The surface that this antibody Fv covers is a stretch of strands and adjoining loops, with charged and hydrophobic side chains intermixed. It belongs to the target, a lipocalin-like domain-containing protein from Flavobacterium. Nothing here is measured in an assay; structures and outcomes alike are computed.

The target sequence is MKKIVIVFCILILTASCKSQNEDFTLIGKWKPIESTGSNGANKFTTKIEDGNEITFEKNNIVIDHLNNKGKYEFTGDSLHLVFDKEEFYYFCRTDKRNAKKMSLDPVNAEYQFICDEGCSTIYKKTE

The starting design is VH: QVQLVQSGAEVKKPGASVKVSCKAFGYTFTTYYIHWVRQAPGQGLEWVGWINPNSGDTNYAQKFQGRVTMTRDTSISTAYMELSRLRSDDTAVYYCARSENLYEKFDIWGQGTMVTVSS VL: DIQMTQSPSSVSASVGDRVTIACRASESIGRYLNWYQQRPGKAPQLLIYAAFYRGSGVPSRFSGSGSGTDFTLTINSLQPEDFATYYCQQDESDPFTFGGGTKLEIK

The two are predicted to dock like this:
């Protein structure tokens, strides 16, 4: 009787100790896989097969596919990239069910959307 | 031509079960989540839960845990919601709606299925 | 669970008016907010997602704004077909809760 109860309690504990793998981090290597847009009547989705990778490292370093180094600032859902000759501003939306997936949507320097009906680039984390 | 078509209205007695179907047309069924949302007469919208048609994974609002079961048949692009131990306050229109994985917006809704629970 | 509070619960307005509907989340949801329109006897239809983006085919007189906890749907120059009930909905986390609705009635 007591041995059966002990085994049952162990099984319950192992079932309730499920890992939470939902924490998003921008740190890593990302590949664009899809872009979306609209012509006002229809939404378009285009797969990207040979997309240019981007890498985010510690100490706010971003590296493009040509090994150019820049700086980034990521606060909440707002992402700012600064390269030698260019700056980019994005709204970063994360996938709550997949921490290896995100979208970057272009915004202006005040973080206001510039596409009324959506223009997203979907990224998959590769490393 | 993208649409969700639901089964017809149901009248049930308290304690019975109901199973509502939602058939998808015009898109790849397994690439969108299916959500179920209900609306009691004269009331607002209430989220019941979702199913991922690709994996079969589900998540239910706490209020429905133990009474609702969501399933799918990918061979016929159809999702199902079964609600058991029906009560009179389960009387509602039950909608299915799809969402994208990243944006959980409900861009396509079924026409709704009226479920009436009365003695 | 994230509670969504809409105000007002109803508003009377005339064709051509500008109407603003508010939605408040019980905690920050960033820009994870959607708006739906429901005409009587019909299923809801998507109007706005990500607090700002118009859904496919949605007229430009509809606009959304806000982030964090406070959000606004604005309808410029009301048309006869705009008299309906409007719902906000958060998609930050399960359960994906809705506001209580705002009924827009003809004056």
């Amino acid at each position: 009787m007591k041995k059966i109860v002990i085994v049952f309690c162990i099984l319950i504990l192992t079932a309730s100790c499920k890992s939470q793998n939902e924490d998003f981090t921008l740190i890593g290597k990302w590949k664009p896989i899809e872009s979306t847009g609209s012509n006002g009547a229809n939404k378009f989705t285009t797969k990207i097969e040979d997309g240019n990778e981007i890498t985010f490292e510690k100490n706010n370093i971003v590296i493009d596919h040509l090994n150019n180094k820049g700086k980034y600032e990521f606060t909440g859902d707002s992402l700012h990239l600064v390269f030698d000759k260019e700056e980019f501003y994005y709204f970063c939306r994360t996938d709550k069910r997949n921490a290896k997936k995100m979208s970057l949507d272009p915004v202006n320097a005040e973080y206001q959307f510039i596409c009324d009906e959506g223009c997203s680039t979907i990224y998959k984390k590769t490393e | 031509q993208v649409q969700l078509v639901q089964s017809g209205a149901e009248v049930k007695k308290p304690g019975a079960s109901v199973k509502v179907s939602c058939k998808a047309f015009g898109y790849t069924f397994t690439t969108y989540y299916i959500h179920w949302v209900r609306q009691a007469p004269g009331q607002g919208l209430e989220w019941v839960g979702w199913i991922n048609p690709n994996s079969g994974d589900t998540n239910y609002a706490q209020k429905f845990q133990g009474r609702v079961t969501m399933t799918r048949d990918t061979s016929i692009s159809t999702a199902y919601m079964e609600l058991s131990r029906l009560r009179s306050d389960d009387t509602a229109v039950y909608y299915c709606a799809r969402s994208e994985n990243l944006y959980e917006k409900f861009d396509i809704w079924g026409q709704g299925t009226m479920v009436t629970v009365s003695s | 669970d994230i509670q969504m509070t809409q105000s007002p619960s109803s508003v009377s307005a005339s064709v051509g008016d500008r109407v603003t509907i508010a939605c408040r989340a019980s905690e920050s949801i960033g820009r994870y907010l959607n708006w739906y329109q429901q005409r009587p006897g019909k299923a809801p239809q998507l109007l706005i997602y990500a607090a700002f983006y118009r859904g496919s085919g949605v007229p430009s007189r509809f606009s959304g704004s806000g982030s964090g906890t406070d959000f606004t749907l604005t309808i410029n120059s009301l048309q006869p077909e705009d008299f309906a009930t409007y719902y906000c909905q958060q998609d930050e986390s399960d359960p994906f809760t809705f506001g209580g609705g705002t009924k827009l009635e003809i004056k």

H: and L: mark the binder's heavy and light chains, and unprefixed residues are the target's. Numbering is sequential along each chain. Each mutant is built on the running best and compared with it, and its substitutions are dropped unless it takes over.

Is H:His35 to Trp, with L:Tyr53 to Ile, a favourable change? No, it is predicted to be very unfavourable. H:His35 only grazes Arg97, but L:Tyr53 hydrogen-bonds to Asp105 and rests against Phe113, Cys115, Glu117 and Gly118. The mutant cannot be placed reliably on the target. Isoleucine lacks both ring and hydroxyl, a plausible cost, although the bulky tryptophan may contribute.

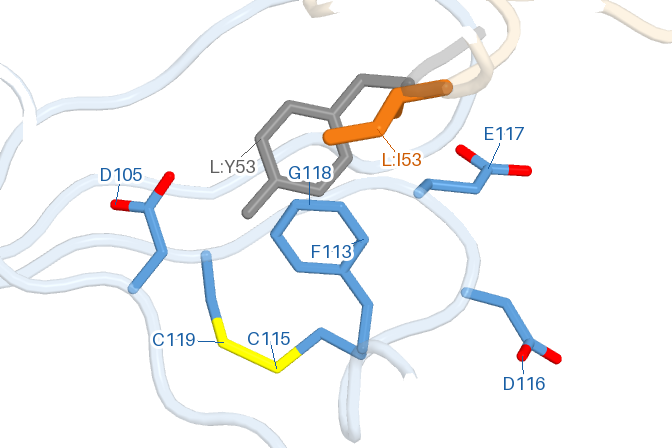
L:Tyr53 to Ile, with the old side chain gray, the new one orange, and target residues including Asp105 and Phe113 blue. The close-ups each come from a single predicted structure, whose polar contacts are dashed; the description keeps to bonds found in a majority of the models.

What happens when the binder carries H:Tyr33 to Ser and L:Asp91 to Tyr? Predicted binding deteriorates sharply. H:Tyr33 lies against Arg97, and L:Asp91 forms a salt bridge with Arg93. No dependable complex emerges, perhaps because one arginine loses an aromatic neighbour and the other its countercharge.

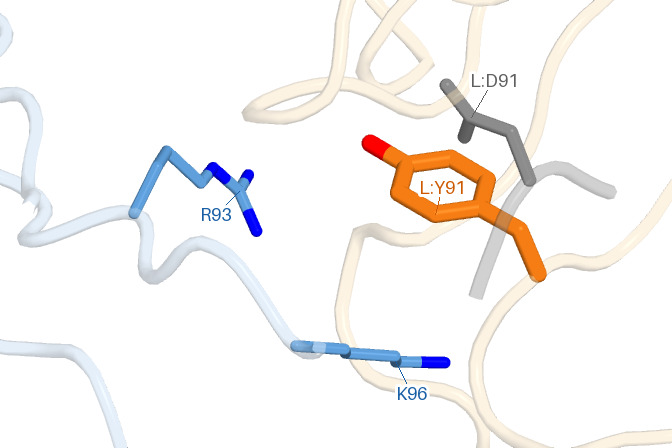
L:Asp91 to Tyr, beside Arg93 and Lys96.

Is binding enhanced by H:Tyr33 to Arg with H:Tyr103 to His? No, it is greatly diminished in the prediction. H:Tyr103 leans on Arg93 and hydrogen-bonds to Asp105. The new contacts are uncertain, but histidine may fall short of Asp105, while H:Arg33 would put a positive charge near Arg97.

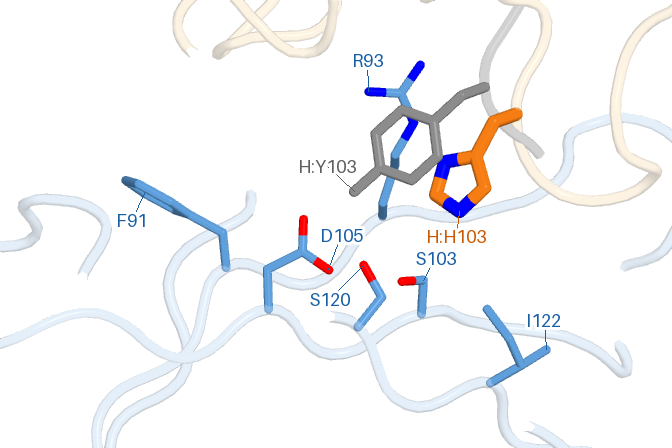
H:Tyr103 to His, among Arg93, Ser103 and Asp105.

Would L:Tyr49 to Lys and L:Glu92 to Trp help or hurt? They are expected to hurt badly. The framework residue L:Tyr49 hydrogen-bonds to Lys43 and the Glu117 backbone, while L:Glu92 pairs with Lys96. Repulsion between the new lysine and Lys43 is possible, but there is no trustworthy bound structure to check.

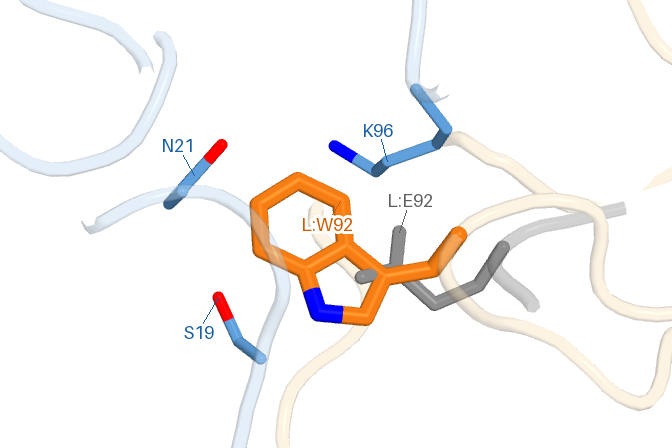
L:Glu92 to Trp, near Ser19, Asn21 and Lys96.

Does L:Tyr49 to Arg, with L:Arg54 to Lys, strengthen binding? No, modelled binding gets much weaker. L:Arg54 forms salt bridges with Asp116 and Glu117, and the mutant's placement is unresolved. Lysine keeps the charge but may miss arginine's geometry, and L:Arg49, like the earlier lysine there, may repel Lys43.

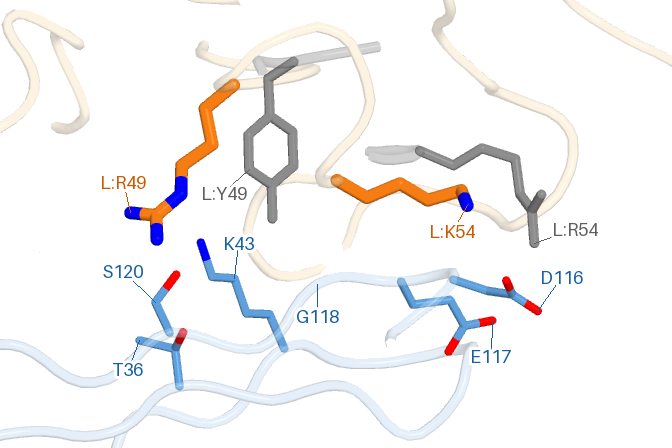
L:Tyr49 to Arg and L:Arg54 to Lys, with Lys43, Asp116 and Glu117.

Could L:Glu92 to Tyr, with L:Ser93 to Arg, be favourable? Yes, the prediction is favourable, and this becomes the running best. In CDR-L3, L:Tyr92 trades the Lys96 salt bridge for contact with Gln20, and L:Arg93 reaches Ser19, where serine had no lasting partner. Elsewhere, H:Glu104 picks up Lys96, L:Asp94 pairs with Arg97, and H:Tyr103 hydrogen-bonds to Ser120, so the benefit may be partly indirect.

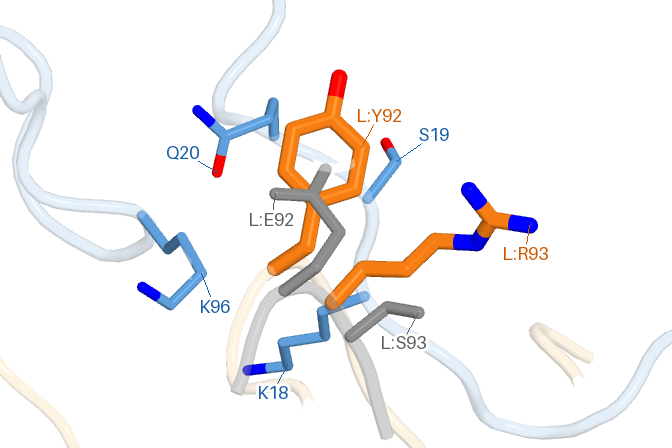
L:Glu92 to Tyr and L:Ser93 to Arg, with Ser19, Gln20 and Lys96.

What happens with H:Leu102 to Ile and L:Gly30 to Leu? Predicted binding improves, and both are carried forward. In CDR-H3, H:Ile102 keeps the backbone hydrogen bond to Arg93 and the hydrophobic contact with Met102 and Ile122, while touching Ser103 instead of Thr94. L:Leu30 settles against Asp77, which glycine hardly reached, and H:Tyr103 gains contact with Ser103. A snugger fit may outweigh packing lost at Asp116 and Ser19, though neither substitution can be credited alone.

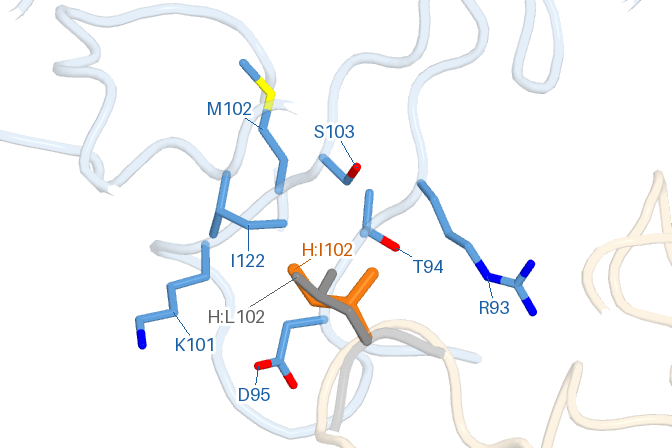
H:Leu102 to Ile, among Arg93, Met102, Ser103 and Ile122.

Is binding enhanced by H:Ile102 to Tyr with L:Tyr32 to His? No, computed binding is greatly diminished. H:Tyr102 gains a hydrogen bond to Asp95 and reaches Lys101, but stops packing against Arg93, and H:Tyr103 no longer rests on Ser103. L:His32 touches Arg93 as the tyrosine did. These contacts do not readily explain so large a drop.

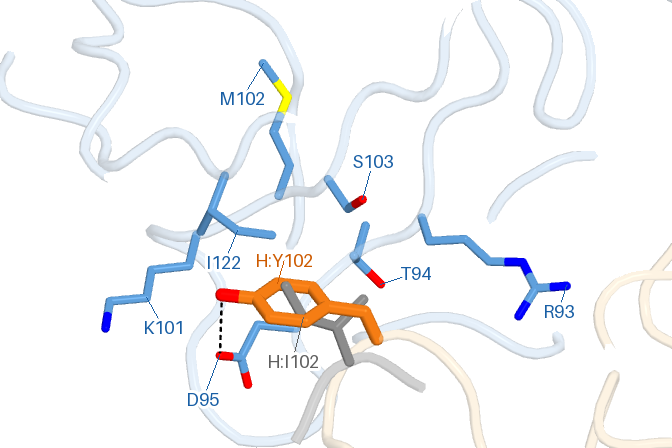
H:Ile102 to Tyr, with Arg93, Asp95 and Lys101.

Would L:Arg31 to Asn and L:Phe52 to Trp help or hurt? They hurt severely, by prediction. L:Arg31 forms a salt bridge with Asp77 and lies along Phe91 and Phe113, and L:Phe52 also meets Phe113. The mutant finds no convincing bound arrangement. Short, neutral asparagine probably replaces neither the charge nor the reach of arginine, though tryptophan may share the blame.

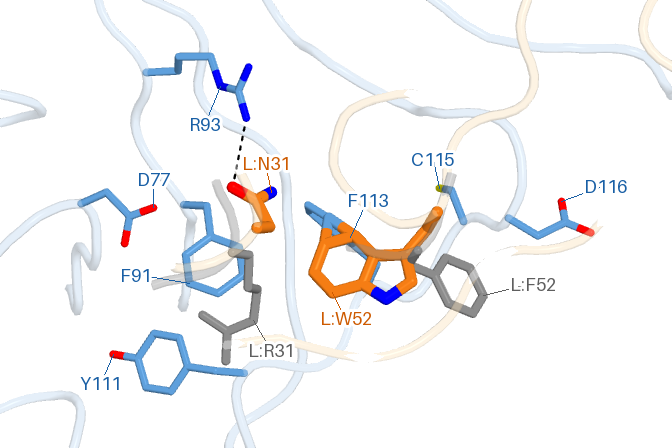
L:Arg31 to Asn and L:Phe52 to Trp, with Asp77, Phe91 and Phe113.

Does L:Arg93 to Lys, with L:Asp94 to Ser, strengthen binding? No, it is predicted to weaken. L:Arg93 merely brushes Lys96, whereas L:Asp94 has a salt bridge with Arg97. Neither replacement holds a steady contact, and H:Glu104 loses Lys96, suggesting that charge pairing with this basic loop matters.

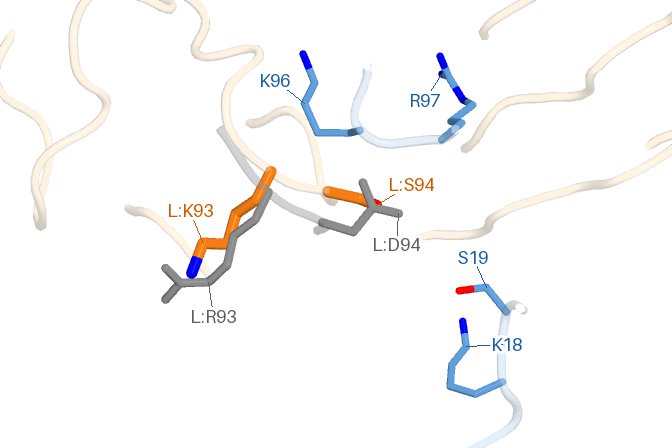
L:Arg93 to Lys and L:Asp94 to Ser, near Lys96 and Arg97.

Is H:Tyr103 to Trp, with L:Arg54 to Ala, a favourable change? No, it is modelled as strongly unfavourable. H:Trp103 still touches Arg93 but lacks tyrosine's hydrogen bonds to Ser103 and Asp105. L:Ala54 keeps the backbone hydrogen bond to Asp116 but loses the salt bridge. Either polar loss could be responsible.

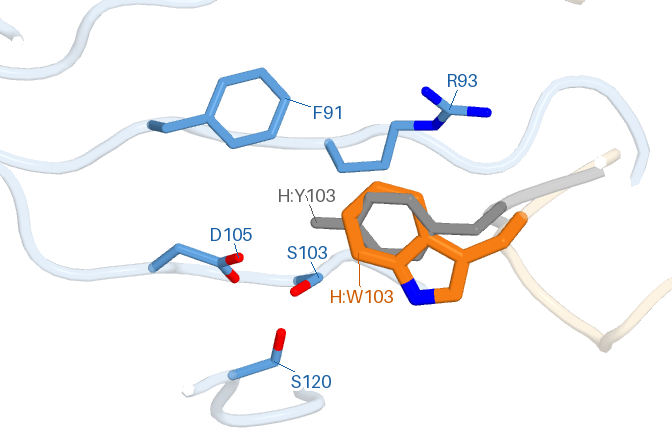
H:Tyr103 to Trp, beside Arg93, Ser103 and Asp105.

What happens when the binder carries L:Arg93 to Lys and L:Asp94 to Lys? Binding is expected to deteriorate. The L:Asp94 bridge to Arg97 and the H:Glu104 bridge to Lys96 disappear again, although L:Tyr32 gains contact with Gln20. Serine and lysine fare similarly in place of L:Asp94, which points to the missing acid, but both mutants also share L:Lys93.

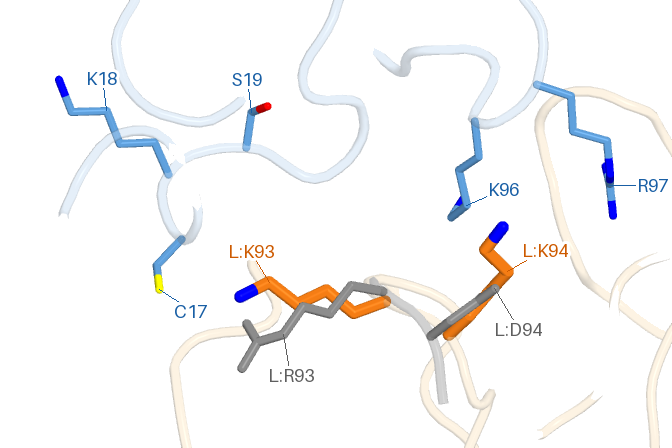
L:Arg93 to Lys and L:Asp94 to Lys, near Lys18, Lys96 and Arg97.

Is binding enhanced by H:Asn101 to Lys with H:Ile102 to Asp? No, predicted binding is diminished. H:Lys101, like the asparagine, only skims Asp95. H:Asp102 retains the backbone bond to Arg93 but gives up isoleucine's packing and brings a negative charge close to Asp95, which probably suits this partly hydrophobic spot poorly.

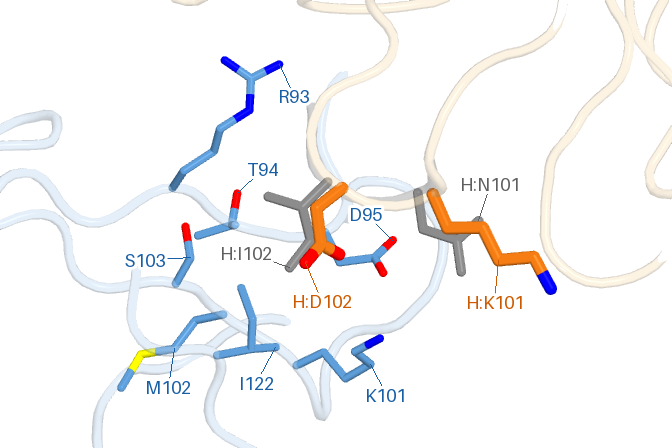
H:Ile102 to Asp and H:Asn101 to Lys, with Asp95, Met102 and Ile122.

Would H:Tyr103 to His and L:Phe52 to Trp help or hurt? They are predicted to hurt greatly. H:His103 stays against Arg93 but loses the hydrogen bonds to Ser103 and Asp105. L:Trp52 spreads beyond Phe113 to Tyr111 and Gln112, while L:Arg31 loses Phe113. The broader ring apparently does not compensate, and may itself crowd that arginine.

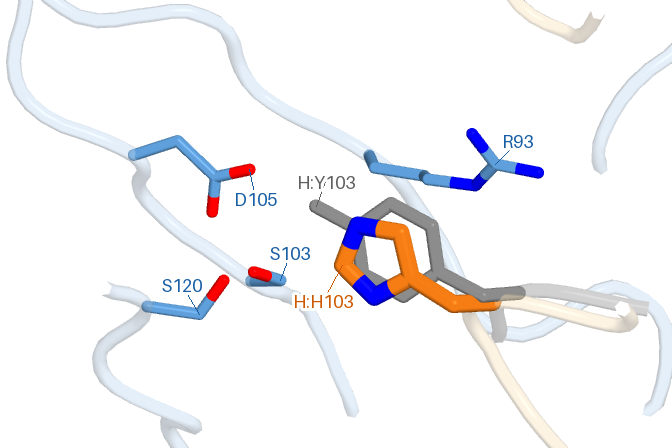
H:Tyr103 to His, with Arg93, Ser103, Asp105 and Ser120.

Does H:Asn101 to Pro, with L:Phe52 to Tyr, strengthen binding? Yes, modelled binding strengthens, giving a new running best. L:Tyr52 keeps its ring against Phe113 and adds a hydrogen bond to Asp116. H:Pro101 still only skims Asp95, and H:Ile102 loses contact with Ser103. The added hydroxyl is an appealing explanation, but proline might also help by stiffening CDR-H3.

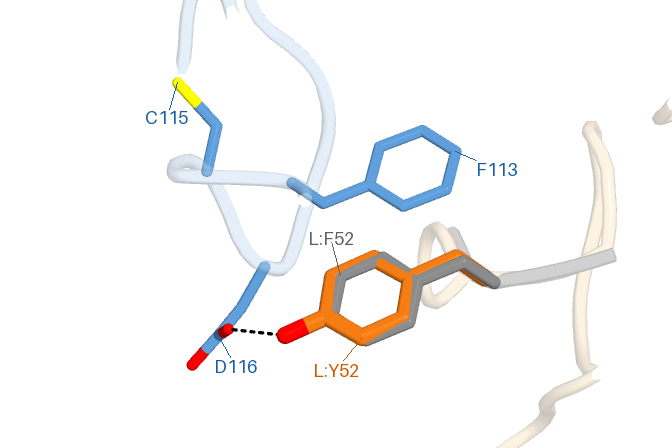
L:Phe52 to Tyr, beside Phe113, Cys115 and Asp116.

This mutant is the overall best and is predicted to bind far better than the start. It carries H:Asn101 to Pro, H:Leu102 to Ile, L:Gly30 to Leu, L:Phe52 to Tyr, L:Glu92 to Tyr and L:Ser93 to Arg.

Its sequence is VH: QVQLVQSGAEVKKPGASVKVSCKAFGYTFTTYYIHWVRQAPGQGLEWVGWINPNSGDTNYAQKFQGRVTMTRDTSISTAYMELSRLRSDDTAVYYCARSEPIYEKFDIWGQGTMVTVSS VL: DIQMTQSPSSVSASVGDRVTIACRASESILRYLNWYQQRPGKAPQLLIYAAYYRGSGVPSRFSGSGSGTDFTLTINSLQPEDFATYYCQQDYRDPFTFGGGTKLEIK

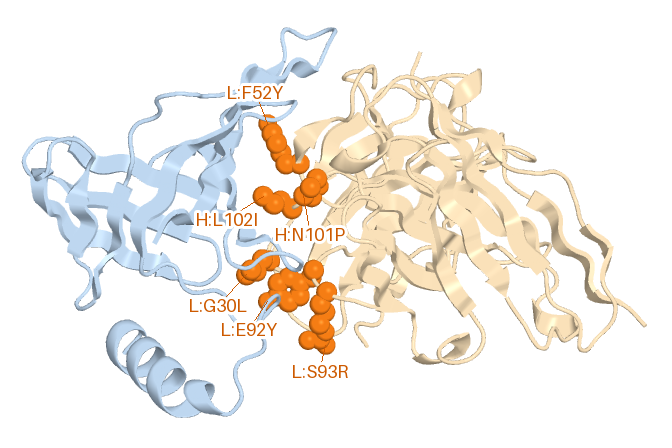
The whole final complex, with the target pale blue, the binder pale orange and side chains that differ from the start as orange spheres.

What, then, does this target want? The substitutions come in pairs, so preferences at single positions remain inferences. Against the strands, the predictions favour a branched hydrophobic residue, H:Ile102, on Met102 and Ile122, beside H:Tyr103, whose ring meets Arg93 and whose hydroxyl can reach Asp105. Along the loop from Phe113 to Gly118, they favour hydrogen-bonding rings at L:Tyr49, L:Tyr52 and L:Tyr53. They also favour matched charges: L:Arg31 and L:Arg54 facing the acidic loops, and L:Asp91, L:Asp94 and H:Glu104 facing Arg93 and Arg97. H:Tyr33, L:Leu30 and L:Tyr92 supply further packing.

The predictions argue against positive charge in place of L:Tyr49 or H:Tyr33, an acid or large ring in place of H:Ile102, and tryptophan in place of L:Tyr52. They likewise discourage removing the acids that pair with the target's arginines, or exchanging H:Tyr103 for a ring without its hydroxyl.